# A minibinder for a bacterial SpoVT-AbrB domain-containing protein

The target is a SpoVT-AbrB domain-containing protein from bacteria.

Target sequence: MSTLTIKNTRTKVSPGGVITLPVSARKALGMKPKTGSRVTVAVKGDVVLLAPATADGGFRVSPSGQMEVRGDALKVLEGGKERHFYFELDDESHTVALHPWG

Starting binder sequence: MSKQEFYFAIDLFDIAKERFDNRPSSENARRYKAARRRVMRSARGSPEFAAWLREMAELSPELRELARQL

All structures and outcomes described here are computed predictions, and none has been measured in an experiment.

## The start of helix 1 and the helix 3 region

Round 1 makes the replacement K3Q in the starting binder, which is our first reference, meaning the best design so far. Binder Lys3, in helix 1, rests against target Leu4 and forms a salt bridge with target Asp91. If K3Q is made, the binder is predicted to bind far worse. The variant has no reliable binding pose, plausibly because glutamine, though polar, lacks the positive charge that pairs with aspartate. Lys3 stays.

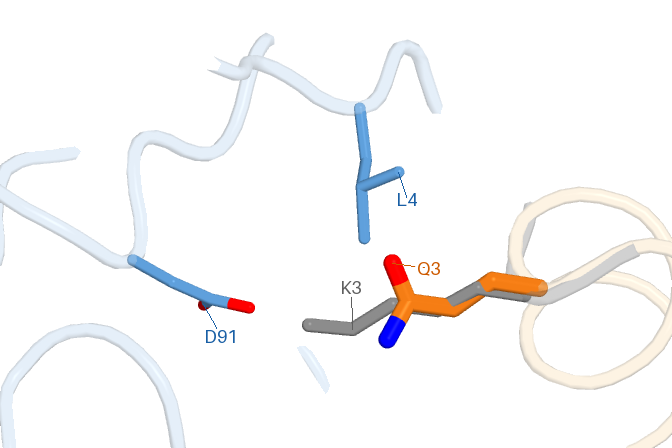
K3Q laid onto the reference pose, with the old side chain in gray, the new one in orange, and target Leu4 and Asp91 in blue. Here and below, any dashes link polar atoms that lie close in one sampled model; the text counts only contacts that most of the models share.

Round 2 tests W52Y in helix 3, where binder Trp52 has no consistent contact with the target. In silico, W52Y should raise affinity, and the variant becomes the reference. Tyr52 makes no steady contact either, but binder Gln4 now lies against target Thr5, while binder Leu59 loses touch with target Met31. The smaller ring may let the helices settle differently, though the contacts do not clearly explain the gain.

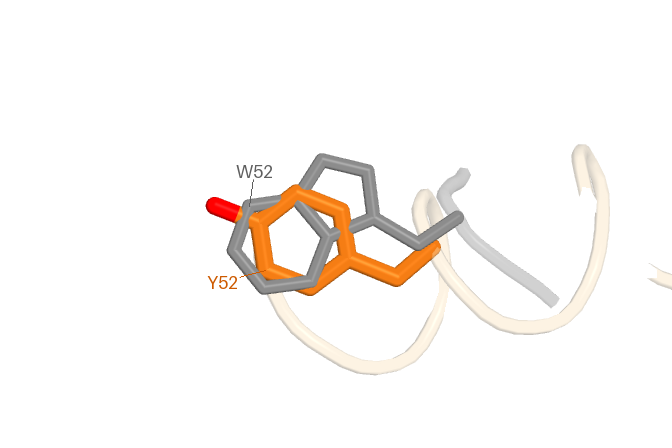
W52Y, with no target residue near enough to be drawn.

Round 3 tests Q4I in helix 1. Binder Gln4 lies against target Thr5 and hydrogen-bonds to its backbone. Against the reference, Q4I is predicted to give a far poorer binder, and it is dropped. No dependable placement on the target emerges. An isoleucine side chain cannot hydrogen-bond, and its short, branched shape probably fits poorly along the target strand.

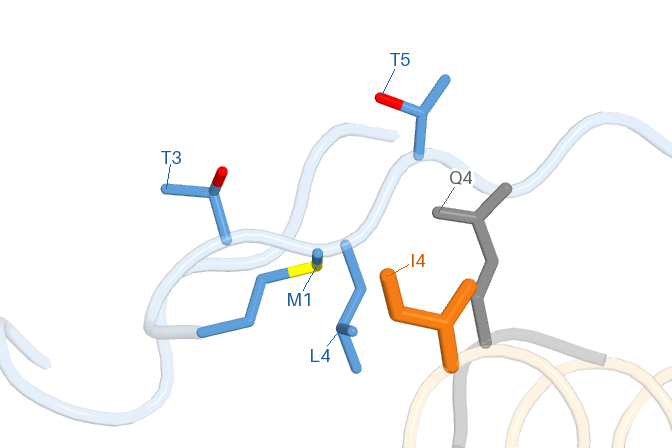
Q4I beside target Met1, Thr3, Leu4 and Thr5.

Round 4 makes S60R in the loop after helix 3, where binder Ser60 only grazes target Val23. After S60R, the binder is expected to bind much more loosely, so serine stays. The variant cannot be placed with confidence. Arginine may be too bulky for this turn, and its charge may be unwelcome near target Arg26.

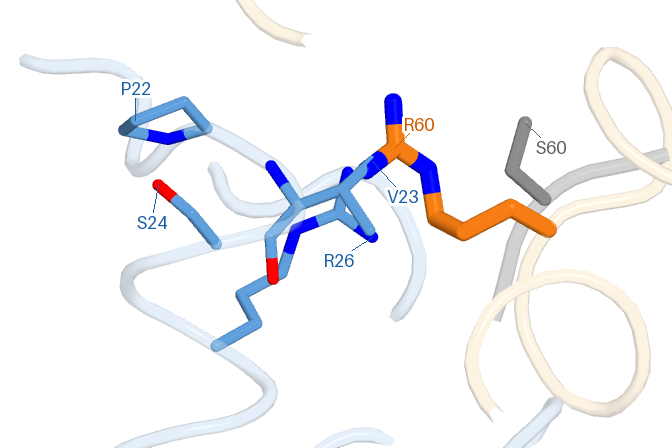
S60R laid onto the reference pose, near target Pro22, Val23, Ser24 and Arg26.

Round 5 makes K3Y, again replacing the binder lysine that touches target Leu4 and pairs with target Asp91. When K3Y is applied, modelled binding weakens sharply, and the reference stands. The bound arrangement is uncertain. Tyrosine and glutamine differ greatly in shape but both lack a positive charge, which suggests that the salt bridge is an important part of what lysine supplies.

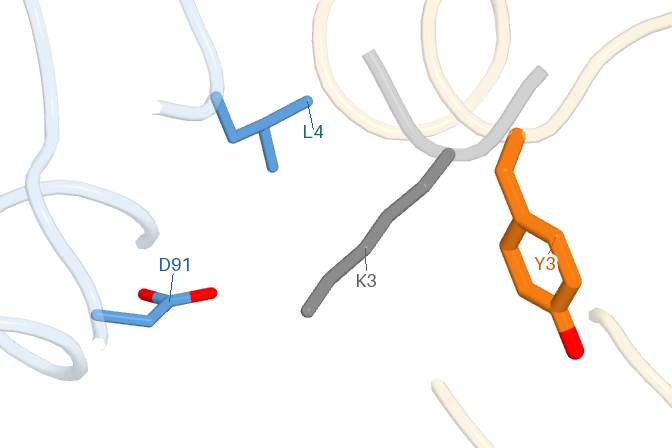
K3Y beside target Leu4 and Asp91.

## Around target Ser24 and the Leu4 strand

Round 6 tests Y7L in helix 1. Binder Tyr7 nestles against target Leu4, Ser24 and Leu89. Next to the reference, the Y7L variant is predicted to bind worse and is not kept. Leu7 only brushes target Leu4 and Ser24 and no longer reaches target Leu89. Leucine is hydrophobic, but it probably lacks the length and broad ring needed to span these separate parts of the target chain.

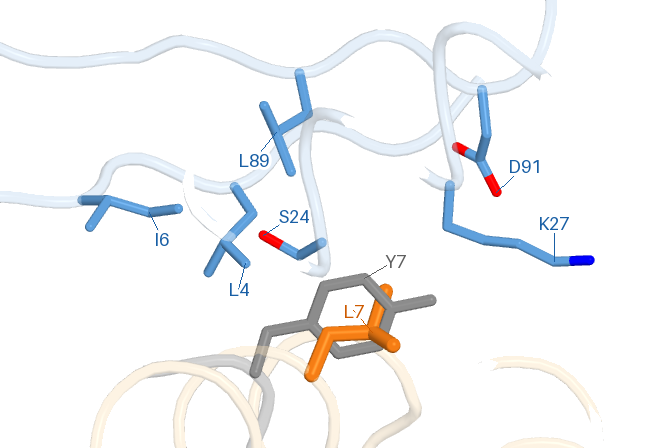
Y7L among target Leu4, Ile6, Ser24, Lys27, Leu89 and Asp91.

Round 7 makes M56I in helix 3, where binder Met56 lies across target Val23, Ser24 and Lys27. If M56I is made, the binder is expected to bind worse, so methionine stays. Ile56 keeps target Val23 and Lys27 but loses Ser24. Elsewhere, binder Glu58 gains contact with target Pro33, and the salt bridge from binder Lys3 to target Asp91 disappears. A branched side chain may follow this surface less well than flexible methionine, shifting the binder enough to disturb a distant contact.

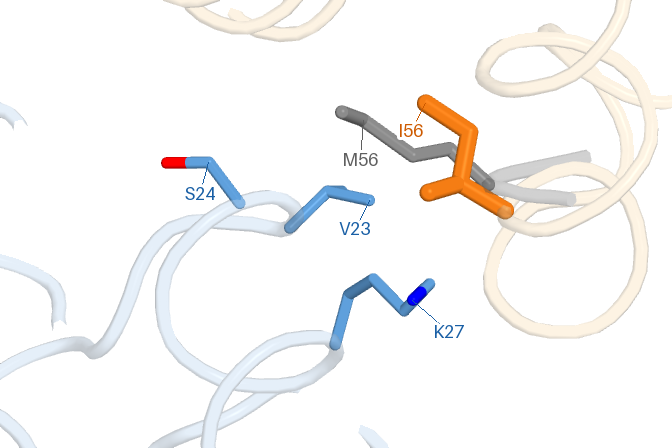
M56I against target Val23, Ser24 and Lys27.

Round 8 makes Q4E, replacing the binder glutamine that rests on target Thr5 and bonds to its backbone. In silico, Q4E should leave affinity about the same, and the reference keeps Gln4. Glu4 retains a hydrogen bond to that backbone, while its packing moves to target Leu4. Glutamate matches glutamine in length and can also accept a hydrogen bond, which likely explains the tolerance.

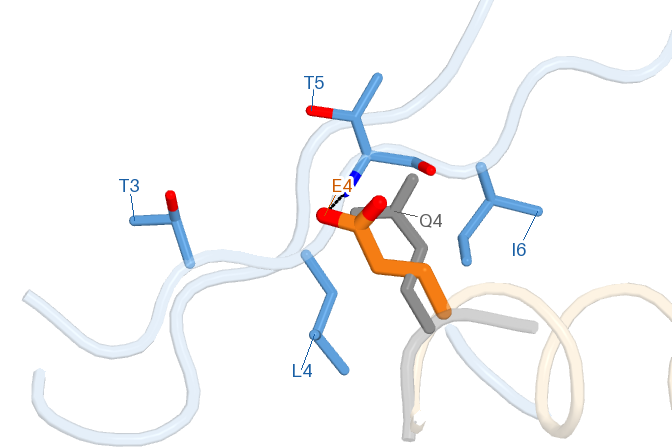
Q4E alongside target Thr3, Leu4, Thr5 and Ile6.

Round 9 tests D11L in helix 1. Binder Asp11 sits against target Pro22 and hydrogen-bonds to both the backbone and the side chain of target Ser24. Against the reference, D11L is predicted to give a much poorer binder, and it is set aside. No trustworthy pose is found. A carboxylate suits the exposed backbone NH groups at the start of a helix, where target Ser24 lies, and leucine would probably cover these polar groups without satisfying them.

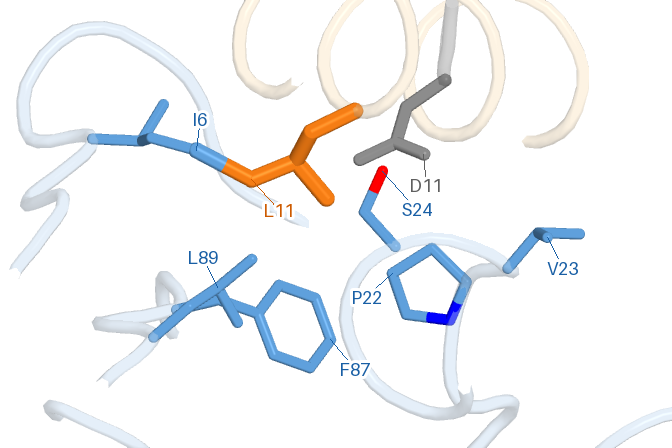
D11L among target Ile6, Pro22, Val23, Ser24, Phe87 and Leu89.

## The target's Asn8 loop and Val23 helix

Round 10 makes R19K in helix 1. Binder Arg19 leans on target Arg10, bringing like charges together. After R19K, the binder is expected to bind about as before, and Arg19 remains. Lys19 loses the packing but is still near target Arg10. The swap conserves charge, so any repulsion presumably persists, and the lost packing seems to matter little.

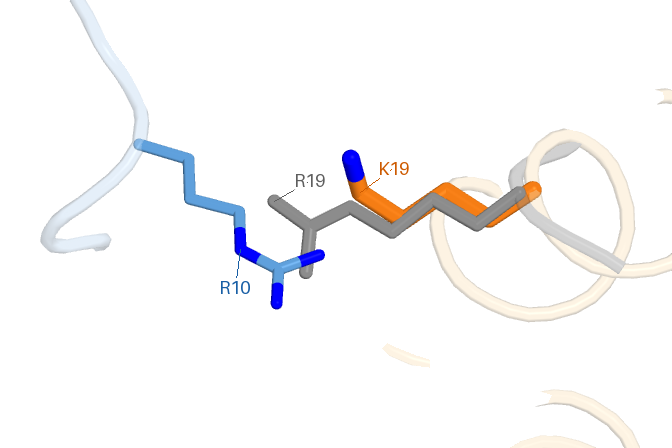
R19K near target Arg10.

Round 11 tests L63P in helix 4, where binder Leu63 contacts target Val23. When L63P is applied, predicted binding weakens greatly, so leucine is retained. The variant has no well-defined position on the target. Proline lacks both leucine's reach and the backbone NH used in helical hydrogen bonding, so it may remove a fitted contact and distort the helix as well.

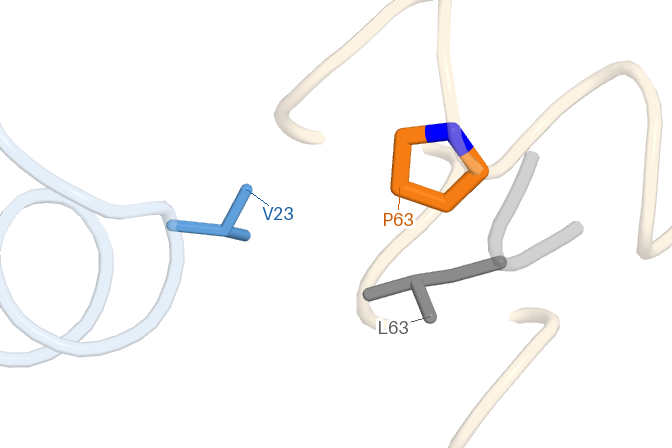
L63P beside target Val23.

Round 12 makes I15E in helix 1, where binder Ile15 has only glancing contact with target Asn8. Next to the reference, the I15E variant is predicted to bind far better, and W52Y/I15E becomes the new reference. Glu15 hydrogen-bonds to target Asn8. The likely reason for the gain is that a poorly engaged hydrophobic group gives way to a partner for a polar loop. The negative charge may also suit nearby target Arg10.

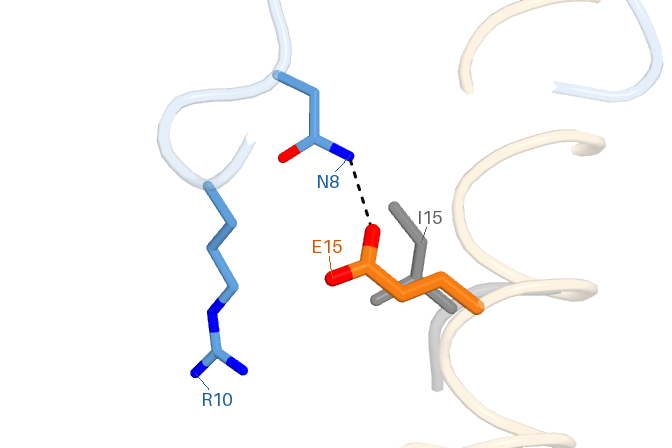
I15E near target Asn8 and Arg10.

Round 13 tests L59G in helix 3. Binder Leu59 fits among target Val23, Arg26, Lys27, Lys32 and Pro33. If L59G is made, the binder is predicted to bind far worse, and the reference is unchanged. No reliable complex is obtained. Glycine has no side chain to fill this hollow, and its flexibility may also loosen the end of the helix.

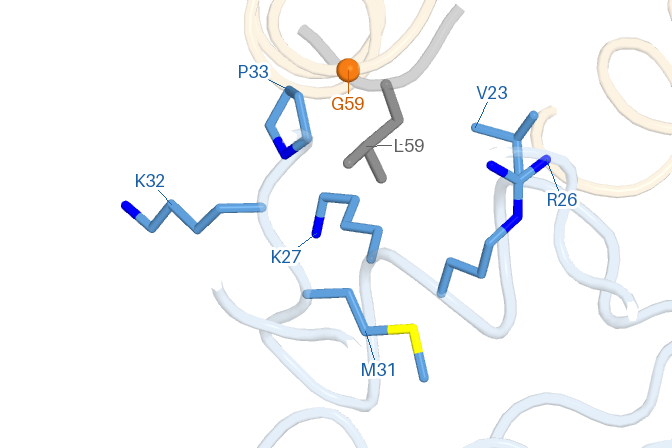
L59G laid onto the reference pose, with target Val23, Arg26, Lys27, Met31, Lys32 and Pro33.

Round 14 makes L59K, replacing the same binder leucine between the target's Val23 helix and Pro33 loop. In silico, L59K should lower affinity greatly, so Leu59 stays. The binding pose is again unresolved. Lysine has a long hydrocarbon stem, but it would bring a positive charge among target Arg26, Lys27 and Lys32. Both replacements suggest that this site needs uncharged, hydrophobic bulk.

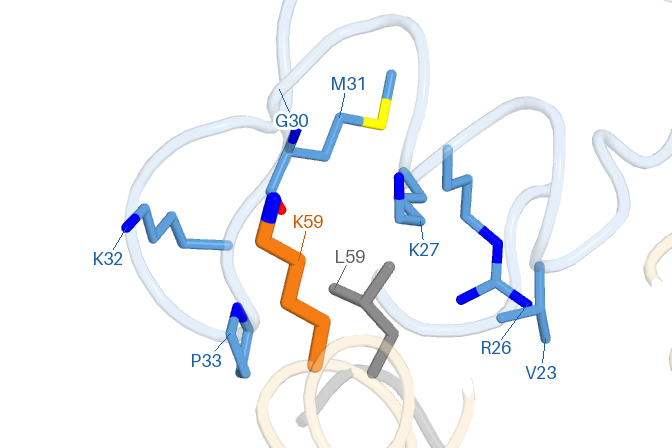
L59K laid onto the reference pose, with target Val23, Arg26, Lys27 and Gly30 through Pro33.

## The target's N-terminal segment and the Val23 flank

Round 15 makes Q4N at the binder glutamine that both touches target Thr5 and bonds to its backbone. Against the reference, Q4N is predicted to give a far weaker binder and is not adopted. Asn4 still makes the backbone hydrogen bond but loses the packing. Asparagine is shorter by a methylene group, so the bond alone appears insufficient without the length to lie along the strand.

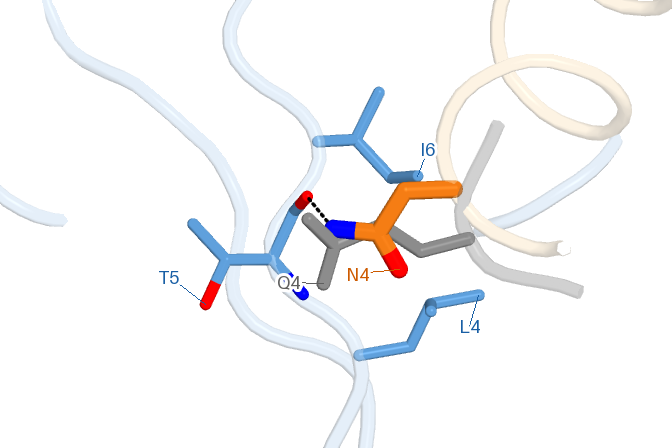
Q4N alongside target Leu4, Thr5 and Ile6.

Round 16 tests L63Y, replacing the binder's helix 4 leucine that meets target Val23. After L63Y, the binder is expected to bind far more loosely, and leucine stays. No convincing bound arrangement appears. Tyrosine is much more compatible with a helix than proline, so side-chain fit probably matters here too, and the ring may simply be too large.

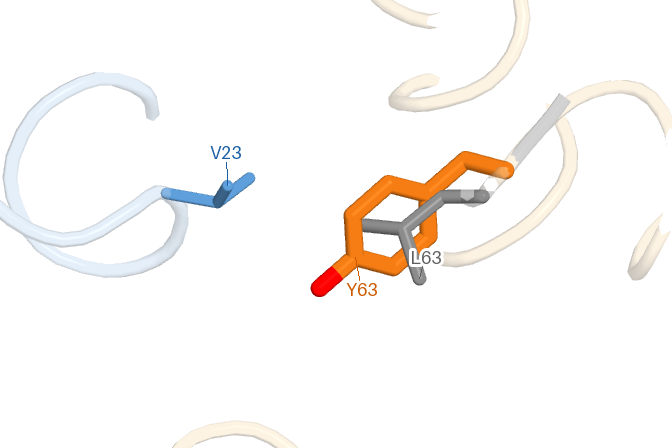
L63Y laid onto the reference pose, beside target Val23.

Round 17 makes Q4M, exchanging the binder glutamine that rests on and hydrogen-bonds to target Thr5. When Q4M is applied, computed binding weakens sharply, so Gln4 is kept. Met4 only skims target Leu4, Thr5 and Ile6, without the hydrogen bond, and binder Phe8 loses contact with target Lys7. Methionine has the length and asparagine has the polar tip, but this position seems to require both, as in glutamine or glutamate.

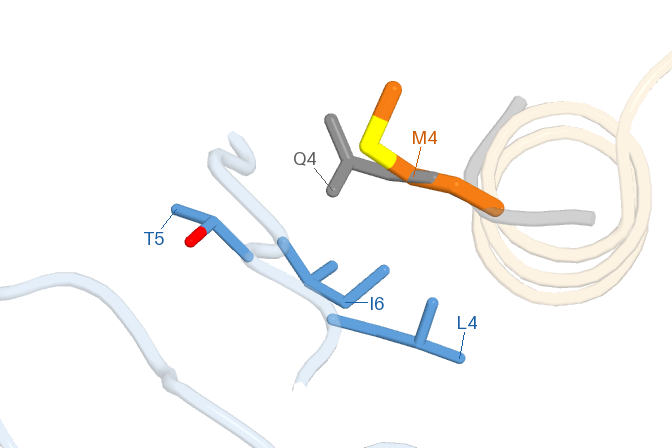
Q4M alongside target Leu4, Thr5 and Ile6.

Round 18 tests F8L in helix 1, where binder Phe8 lies against target Lys7 and Asn8. Next to the reference, the F8L variant is predicted to bind better, and the replacement is carried forward. Leu8 keeps contact with target Asn8 and trades target Lys7 for Ile6. The smaller aliphatic side chain probably settles more easily against the strand, where it finds a hydrophobic partner.

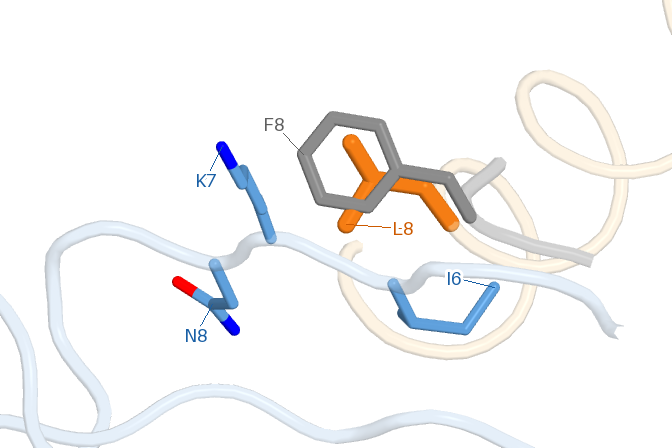
F8L beside target Ile6, Lys7 and Asn8.

Round 19 makes S60N at the binder's loop serine, which lightly brushes target Val23. If S60N is made, the binder is predicted to bind worse, and serine is retained. Asn60 has only marginal contact with target Val23 and Arg26, which does not itself explain the loss. Since the larger arginine costs more, limited room in the turn is a reasonable inference.

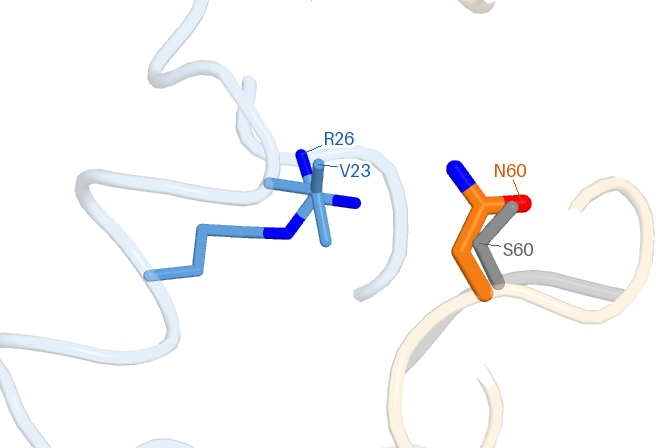
S60N near target Val23 and Arg26.

## The whole interface

The best design overall is W52Y/I15E/F8L. It is predicted to bind far better than the starting binder, and its interface is modelled with confidence. In this complex, binder Glu15 forms a salt bridge with target Arg10 as well as its hydrogen bond to target Asn8.

Final binder sequence: MSKQEFYLAIDLFDEAKERFDNRPSSENARRYKAARRRVMRSARGSPEFAAYLREMAELSPELRELARQL

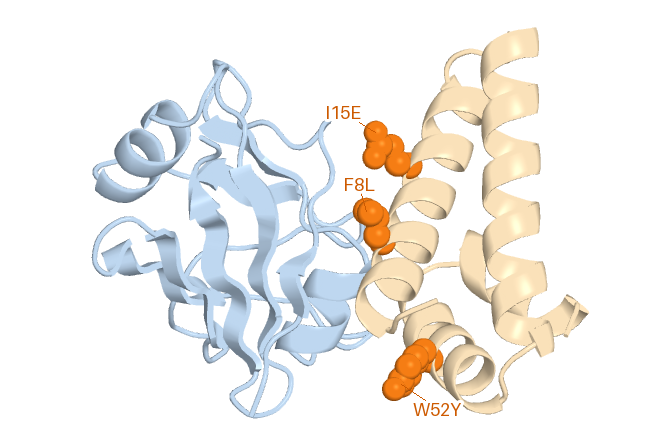
The whole final complex, with the target in pale blue, the binder in pale orange and the side chains changed by W52Y/I15E/F8L as orange spheres.

Along binder helix 1, the predictions favor well-placed polar groups. Position 3 prefers a positive charge facing target Asp91, and position 4 prefers glutamine or glutamate reaching the backbone of target Thr5. Binder Asp11 serves target Ser24, and binder Glu15 complements target Asn8 and Arg10. Between them, packing is best served by an aromatic ring at position 7, spanning target Leu4, Ser24 and Leu89, and by leucine at position 8, against target Ile6.

Around target Val23 and Lys27, the predictions favor fitted hydrophobic side chains: binder Met56, Leu59 and Leu63, with a small serine in the loop at 60. Tyrosine is preferred to tryptophan at binder position 52, apparently for indirect reasons, while arginine and lysine serve about equally at 19.

The binder changes that the predictions disfavor are removing the charge at 3, shortening the side chain at 4, placing hydrophobic residues at 4 or 11, and giving up the ring at 7. On the Val23 side of the target, they argue against isoleucine at binder position 56, a gap or positive charge at 59, added bulk at 60, and proline or a large ring at 63.